# Side-chain replacements in an antibody Fv directed at a DUF6894 protein

The surface covered by this antibody Fv combines the edge of a β-sheet with neighbouring helices, offering exposed backbone, serine hydroxyls and aliphatic patches. It belongs to a DUF6894 domain-containing protein from Aureimonas sp. Leaf454. All structures and outcomes described here are computed, and none is measured.

Target sequence: MRYFFHVRQHSALLKDDDGIELDGIDIVLQEATAGARDIMAERLKQGCPLDVNTTFEVHDEAGSVVLSLSFASVLLMSIKPIEPQIHAPQGRGKAATASSRRP

Starting Fv: VH: QVQLVQSGAEVKKPGASVKVSCETSGYSSPGPYVSWVRQAPGHGLEWMGWINMDSDTTNYAQKLQGRVTMTTDTSTSTAYMELRSLRSDDTAVYYCARGLGDDLGLQYWGQGTLVTVSS VL: DIQMTQSPSSVSASVGDRVTITCRASQGVYGYLAWFQHKPGKAPKLLIYAADRLESGVPSRFSGSGSGTDFTLTISSLQPEDFATYYCQQTIINRFTFGQGTRLEIK

Computed backbone of the complex, before any changes:
Amino acid sequence: MRYFFHVRQHSALLKDDDGIELDGIDIVLQEATAGARDIMAERLKQGCPLDVNTTFEVHDEAGSVVLSLSFASVLLMSIKPIEPQIHAPQGRGKAATASSRRP
Amino acid sequence: QVQLVQSGAEVKKPGASVKVSCETSGYSSPGPYVSWVRQAPGHGLEWMGWINMDSDTTNYAQKLQGRVTMTTDTSTSTAYMELRSLRSDDTAVYYCARGLGDDLGLQYWGQGTLVTVSS
Amino acid sequence: DIQMTQSPSSVSASVGDRVTITCRASQGVYGYLAWFQHKPGKAPKLLIYAADRLESGVPSRFSGSGSGTDFTLTISSLQPEDFATYYCQQTIINRFTFGQGTRLEIK
């Protein structure tokens, strides 16, 4: 099936006019995740802020939304929480998954 | 803080329609998605769909396709859910909910709107 | 649609007990899994998002784990206010389904 990986930024939609043939929703999610990572990695290389409010709004050929993947979610799942006693900026602490958000 | 305030309870007859409103207020802006979730008596939570308030893009549960319409009025930060051709099994508490994105959970919930469908 | 199956359907427990509730997705949802607490007459309350992230203001006795298809919610030391119905929801693949619920009752 052909899927269209549109990029949503607030009310603006950057359309994917070509789409890509993919074999199921698992592959669609994998490709959207990889694309979001690639975009954010390039932004980091350029010293640009990450726009975590950007979303992949993936549509099928009928124009129906099949998933909506936020860049915030991709980043969140790639980052471990910063431990309360940070001495280095890397955030390398491995806490349990309980909340470690600082006020 | 973000607050979602829904319209009041409604009593309807089978075959009628109901339109529930959900107004967002507060100091911070949540993500653009407003989800609608209902719970019939003795049943669990049922996702009905969402609308993106920035784009009016909608996404409906399959079982409700053709009977539900979600709309927005961005000038008042209000989302609407209309359910048509009501049946007695549509009796439920209807909630609106919002989060940072629709993929990161529903952080803010309205107080619920009881819709009773009875003859 | 992705089916979300919770286990058990109900559990009786005492204050101070450790309680574990499971949620299984019919296909991979990768970690896009939320847990909600629902009490009669109140709106549902988000406890956990992204499988293991504790929502602000939620007590630390709640924790989530899992990835792929199998997820758990754990309450380490049950309190009187924790008697409620708990729901999981997958939050990534259209159409975002809830589990059928797990009712946690006082023993």

Heavy- and light-chain residues are marked HC and LC, and are numbered sequentially along each chain, without an antibody numbering scheme. Each candidate carries script-chosen replacements and is compared with its parent, the best design up to that point.

## The rim of the site and the target helices

The first candidate combines HC S55D with LC Y49Q. In the parent, the CDR-H2 serine hydrogen-bonds to target R8, and the framework tyrosine rests against target L76. The pair is expected to make a much weaker binder, and no reliable complex is obtained. Aspartate could in principle pair with arginine, so lost aromatic cover over the leucine is a plausible cause, but the effects are not separated.

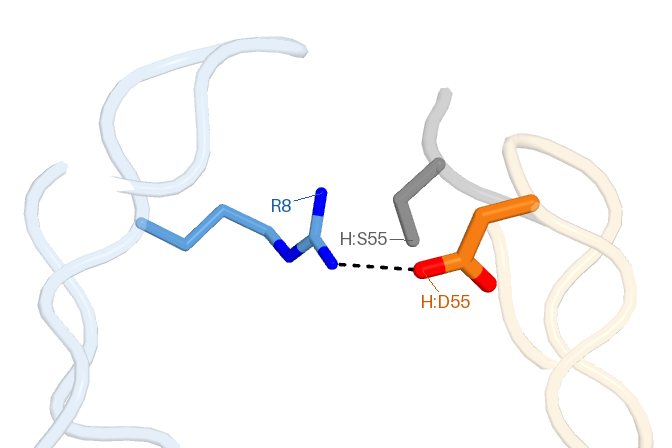
HC S55D beside target R8, with the old side chain gray, the new one orange and the target blue. Here and below, any dashes link polar atoms that lie close in one sampled model; the text follows the consensus of the predictions, so the two can differ.

LC Y30Q replaces a CDR-L1 tyrosine that lies against L29 on a target helix. This candidate is expected to be a stronger binder and becomes the parent. Glutamine keeps the leucine contact and adds a hydrogen bond to target T33. A slimmer, flexible side chain may fit this helix face better than a ring.

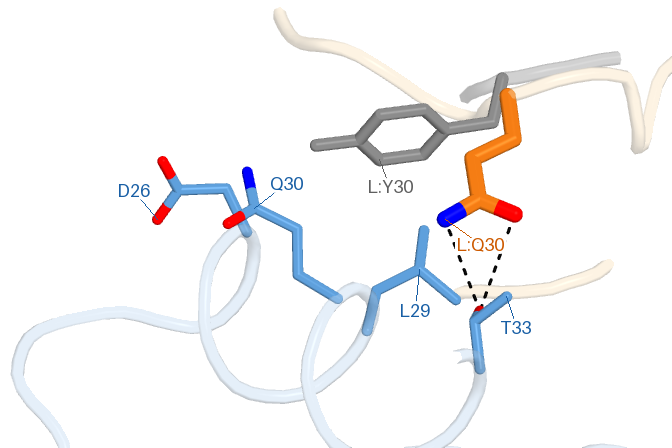
LC Y30Q with target D26, L29, Q30 and T33.

In LC A50L/I93W, the original alanine grazes target L76 and M77, while the isoleucine contacts target I25. A much weaker binder is expected, with no dependable binding orientation. Both replacements add bulk next to target helices, where there may be little room.

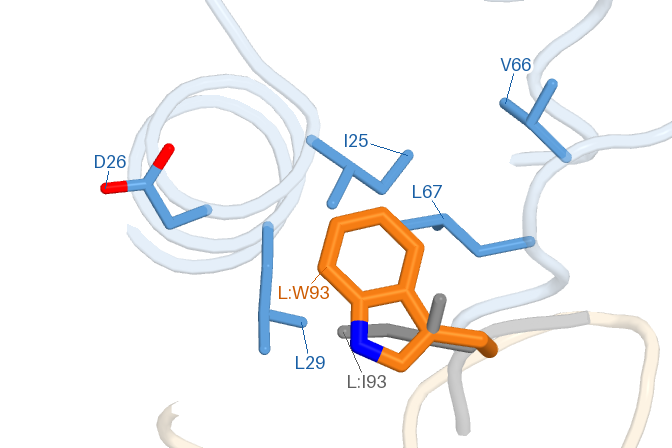
LC I93W, overlaid on the parent's pose, with target I25, D26, L29, V66 and L67.

## The strand edge and adjoining loops

LC N94S alters the CDR-L3 residue that hydrogen-bonds to the backbone of target V65 and lies against target V66, pairing with it backbone to backbone. The result is expected to be a much weaker binder. Serine retains these interactions, although the Fv shifts on the target. The local contacts do not explain the loss.

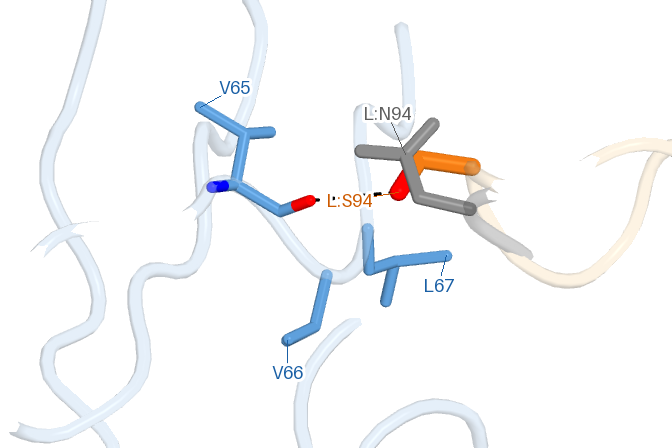
LC N94S with target V65, V66 and L67.

HC V34M comes next, together with LC Q30L/R53Y/N94M. HC V34 has no persistent contact, LC Q30 meets target L29 and T33, and LC N94 holds the strand edge. LC R53 hydrogen-bonds to the backbone of target L76 and I79. This combination is expected to bind much more weakly, and its placement is uncertain. Removing several polar side chains at once may be responsible, but none can be singled out.

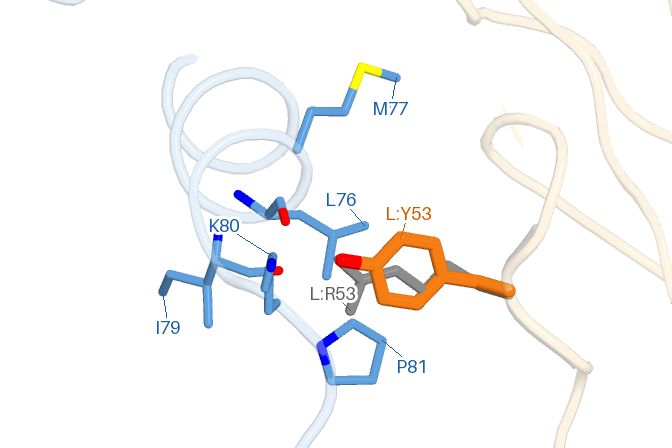
LC R53Y, overlaid on the parent's pose, with target L76, M77, I79, K80 and P81.

HC G101F with LC N94S pairs the strand-edge serine with a replacement at a CDR-H3 glycine that makes no lasting contact. The candidate is expected to be a stronger binder, and both replacements are carried forward. The phenylalanine lies over target S70 and A72, while the serine hydrogen-bonds to the backbone of target V65 and V66. Because LC N94S alone is unfavourable in the same parent, the gain points to the ring, which probably buries surface that glycine cannot reach.

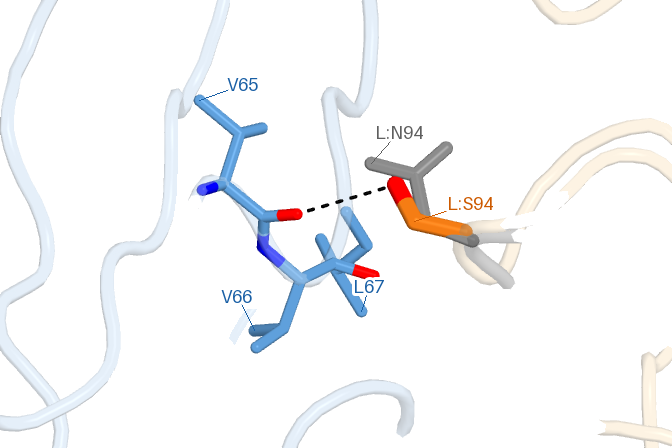
LC N94S in this candidate, with target V65, V66 and L67.

## The centre of the site and its flanks

HC S55E/D102T is combined with LC V29S/Y32G. In this parent, HC S55 only brushes target R8, LC V29 brushes target L29, and HC D102 has no regular partner. LC Y32 sits against target L69, S73 and M77 and hydrogen-bonds to that serine. The expectation is a much weaker binder. HC E55 forms a salt bridge with target R8, but LC G32 loses the tyrosine's contacts, and others rearrange, including loss of the bond from HC Y33 to target S68. The cavity left by the ring probably outweighs the new charge pair.

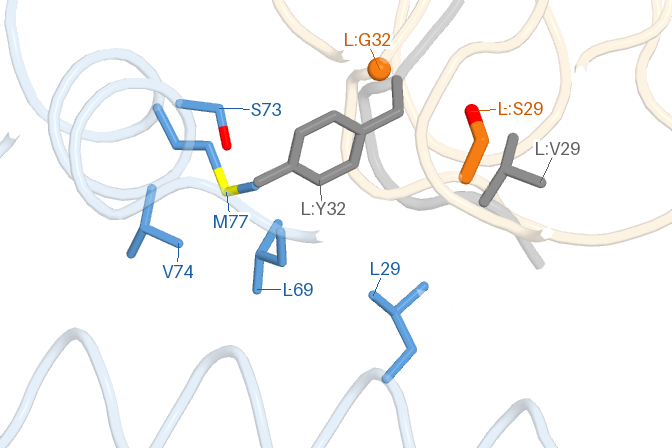
LC V29S/Y32G with target L29, L69, S73, V74 and M77.

The next candidate carries HC D54S/F101H and LC G28F/G31D. The aspartate contacts target H10, the phenylalanine covers target S70 and A72, and the glycines skim target L29 and M77, respectively. It is expected to be a much weaker binder and cannot be placed reliably. A more polar ring in CDR-H3 or a charge beside the methionine could each contribute.

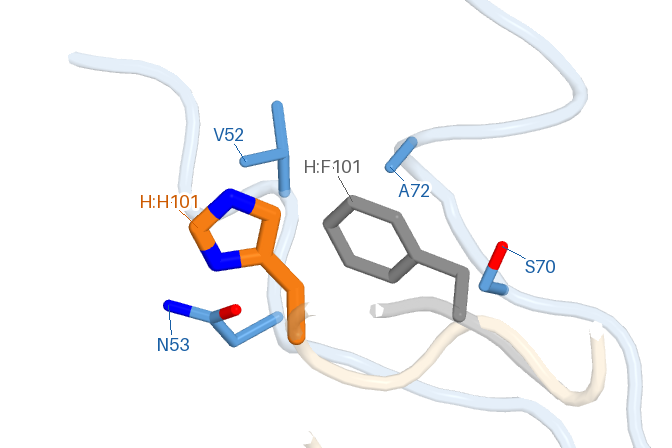
HC F101H, overlaid on the parent's pose, with target V52, N53, S70 and A72.

HC Y33T/F101S with LC I92H/S94Y changes the tyrosine bonded to target S68, the ring over target S70 and A72, the isoleucine against target L29 and L69, and the strand-edge serine. Together they are expected to give a much weaker binder. No well-defined complex emerges, perhaps because both chains give up hydrophobic contact.

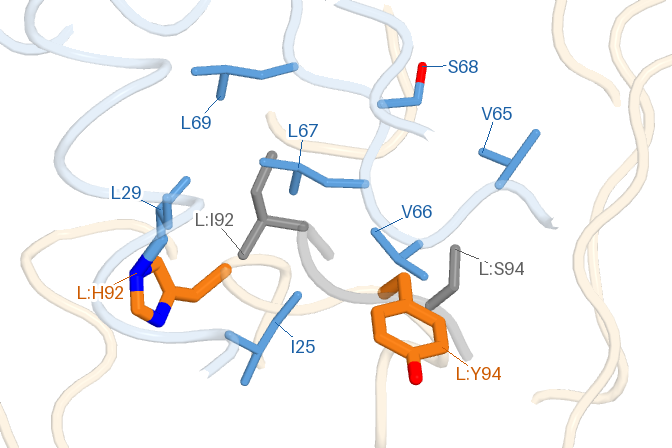
LC I92H/S94Y with target I25, L29 and V65 through L69.

HC D102P with LC V29I/L33V/F96Y involves residues without sustained target contact, apart from a glancing one between LC V29 and target L29. Expected to be a stronger binder, this candidate becomes the parent. LC I29 still only grazes the leucine, LC Y96 just reaches target S68, and the others stay clear. Elsewhere, HC F101 extends onto target N53 and T55, and HC T57 bonds to target R8, while hydrogen bonds from HC Y33 to target S68 and HC N59 to target V65 disappear. The benefit is probably indirect, perhaps through proline restraining CDR-H3, though no replacement is isolated.

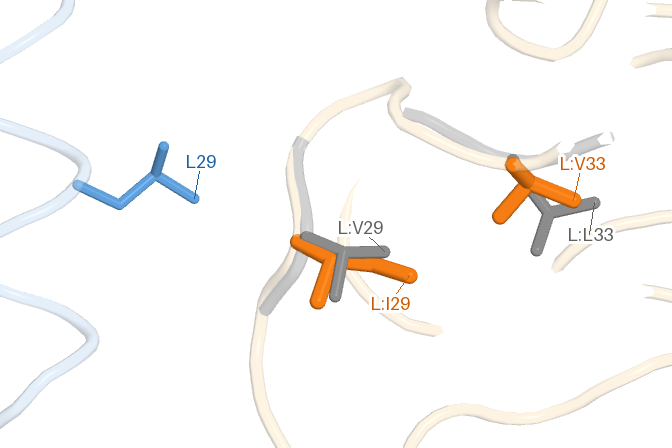
LC V29I/L33V with target L29.

## Light-chain contacts along helix and strand

HC Y33H with LC Q30F replaces a tyrosine now only marginally touching target T55 and S68, and the glutamine against target L29 and T33. A weaker binder is expected. The phenylalanine contacts target L29, Q30 and T33 without a hydrogen bond, the histidine finds no stable partner, and HC D54 leaves target H10. The result fits a preference against rings at LC position 30, although the HC replacement may share the cost.

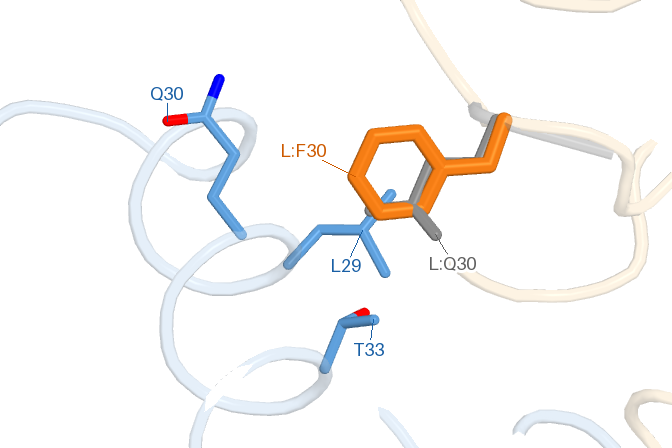
LC Q30F with target L29, Q30 and T33.

LC G28I/S94Y affects a glycine at the fringe of target L29 and the serine beside target V65 and V66. This pair is expected to make the Fv a weaker binder. Isoleucine adds little contact. Tyrosine lies against both valines and keeps the backbone pairing, but loses the hydrogen bond to target V65, suggesting that bulk is a poor substitute for a small donor here.

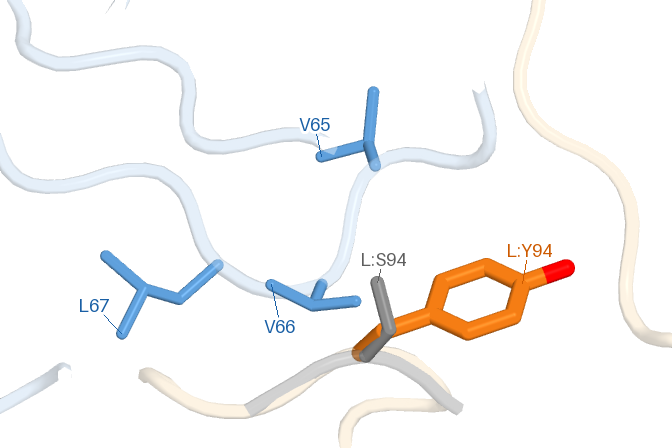
LC S94Y with target V65, V66 and L67.

HC Q107E with LC Q30L changes a CDR-H3 glutamine without persistent contact and the glutamine bonded to target T33. The candidate is expected to bind about as well as the parent, which is retained. Glutamate stays out of contact, while leucine covers target L29 and T33. The hydrogen bond thus appears dispensable, and size and shape may matter more.

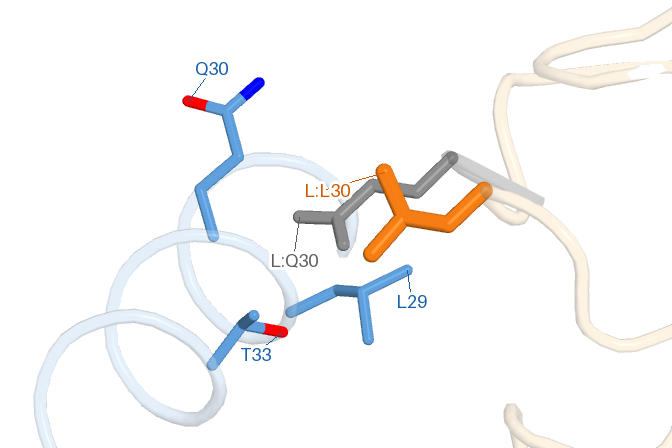
LC Q30L with target L29, Q30 and T33.

## The serine patch and surrounding leucines

HC D103I/L106M accompanies LC D52N/T91N. Of the original residues, only HC D103 consistently engages the target, hydrogen-bonding to its S70 and S73 side chains and S70 backbone. The candidate is expected to be a much weaker binder. Isoleucine contacts target S73 and L76, and LC N52 grazes target P81, but the Fv moves and HC F101 loses target N53, T55 and S70. A carboxylate suits the donors at the start of a helix, so its removal likely releases an anchor.

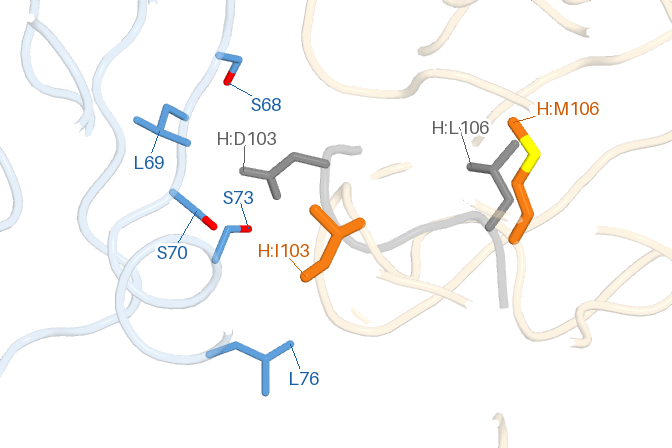
HC D103I/L106M with target S68, L69, S70, S73 and L76.

LC R53F replaces the CDR-L2 arginine that leans on target L76 and bonds to the backbone of target L76 and I79. Neither a stronger nor a weaker binder is expected, and the parent stays. Phenylalanine keeps only the leucine contact, suggesting that these hydrogen bonds contribute little net energy or that the ring compensates for them.

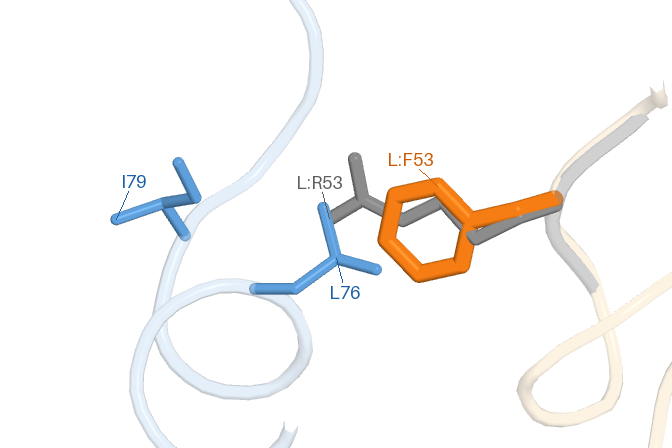
LC R53F with target L76 and I79.

HC F101G with LC Q30G/I92V/Y96F shortens the ring spanning target N53, T55, S70 and A72, the glutamine at target L29 and T33, the isoleucine among target L29, L67 and L69, and the tyrosine near target S68. The outcome is expected to be a much weaker binder. The glycines lose nearly all contact, and LC F96 no longer reaches the serine. Valine loses target L67 but gains a backbone bond to target S68. Reduced burial across the site is the likely cause.

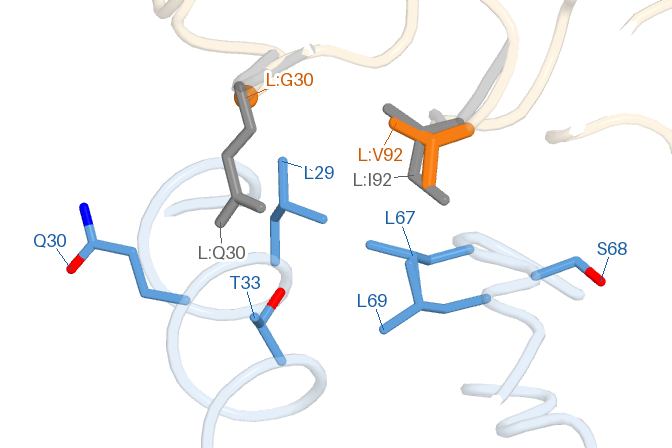
LC Q30G/I92V with target L29, Q30, T33, L67, S68 and L69.

HC D54Q/D103A with LC G28S/I92L replaces the aspartates at target H10 and S11 and at target S70 and S73, the glycine near target L29, and the isoleucine in the leucine cluster. This set is expected to yield a much weaker binder, with no trustworthy pose. Loss of the HC D103 carboxylate is again a plausible cause, although the other replacements may contribute.

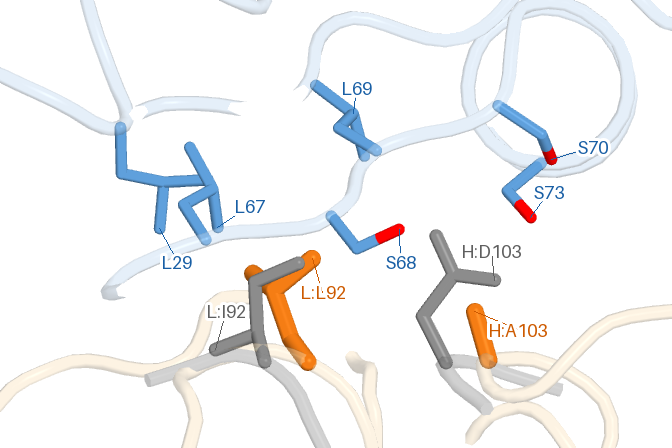
LC I92L and HC D103A with target L29, L67, S68, L69, S70 and S73.

## The whole interface

The best design carries HC G101F/D102P and LC V29I/Y30Q/L33V/N94S/F96Y. It is expected to be a much stronger binder than the starting Fv, and its interface is modelled with confidence.

Final Fv: VH: QVQLVQSGAEVKKPGASVKVSCETSGYSSPGPYVSWVRQAPGHGLEWMGWINMDSDTTNYAQKLQGRVTMTTDTSTSTAYMELRSLRSDDTAVYYCARGLFPDLGLQYWGQGTLVTVSS VL: DIQMTQSPSSVSASVGDRVTITCRASQGIQGYVAWFQHKPGKAPKLLIYAADRLESGVPSRFSGSGSGTDFTLTISSLQPEDFATYYCQQTIISRYTFGQGTRLEIK

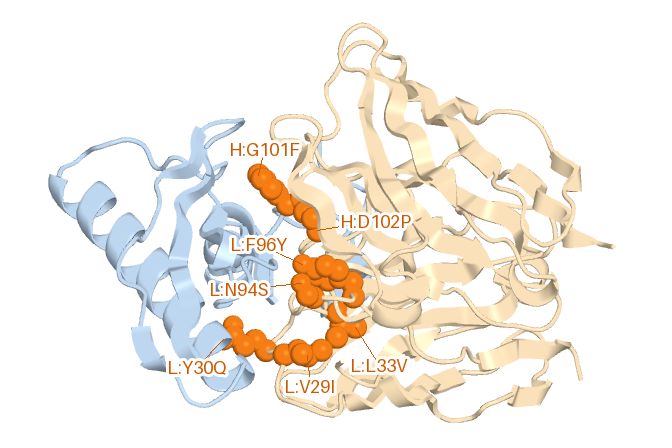
The final complex, with the target pale blue, the binder pale orange and side chains that differ from the start as orange spheres.

The predictions favour a hydrophobic ring at HC 101 over target N53, T55, S70 and A72, beside an aspartate at HC 103 that bonds to target S70 and S73. They also favour keeping LC Y32 against target L69, S73 and M77, LC I92 in the leucine cluster, LC I93 on target I25 and LC Y49 on target L76. Except for HC 101, these preferences rest on combined replacements.

At LC 30, a medium-sized, non-aromatic side chain such as glutamine or leucine appears to suit the target helix. The strand edge appears to prefer a small hydrogen-bond donor at LC 94, with serine favourable only in designs that also carry HC F101. LC 53 accepts arginine or phenylalanine against target L76. The predictions argue against stripping the central rings, removing the HC 103 carboxylate, or crowding LC 50, 93 and 94 with larger side chains.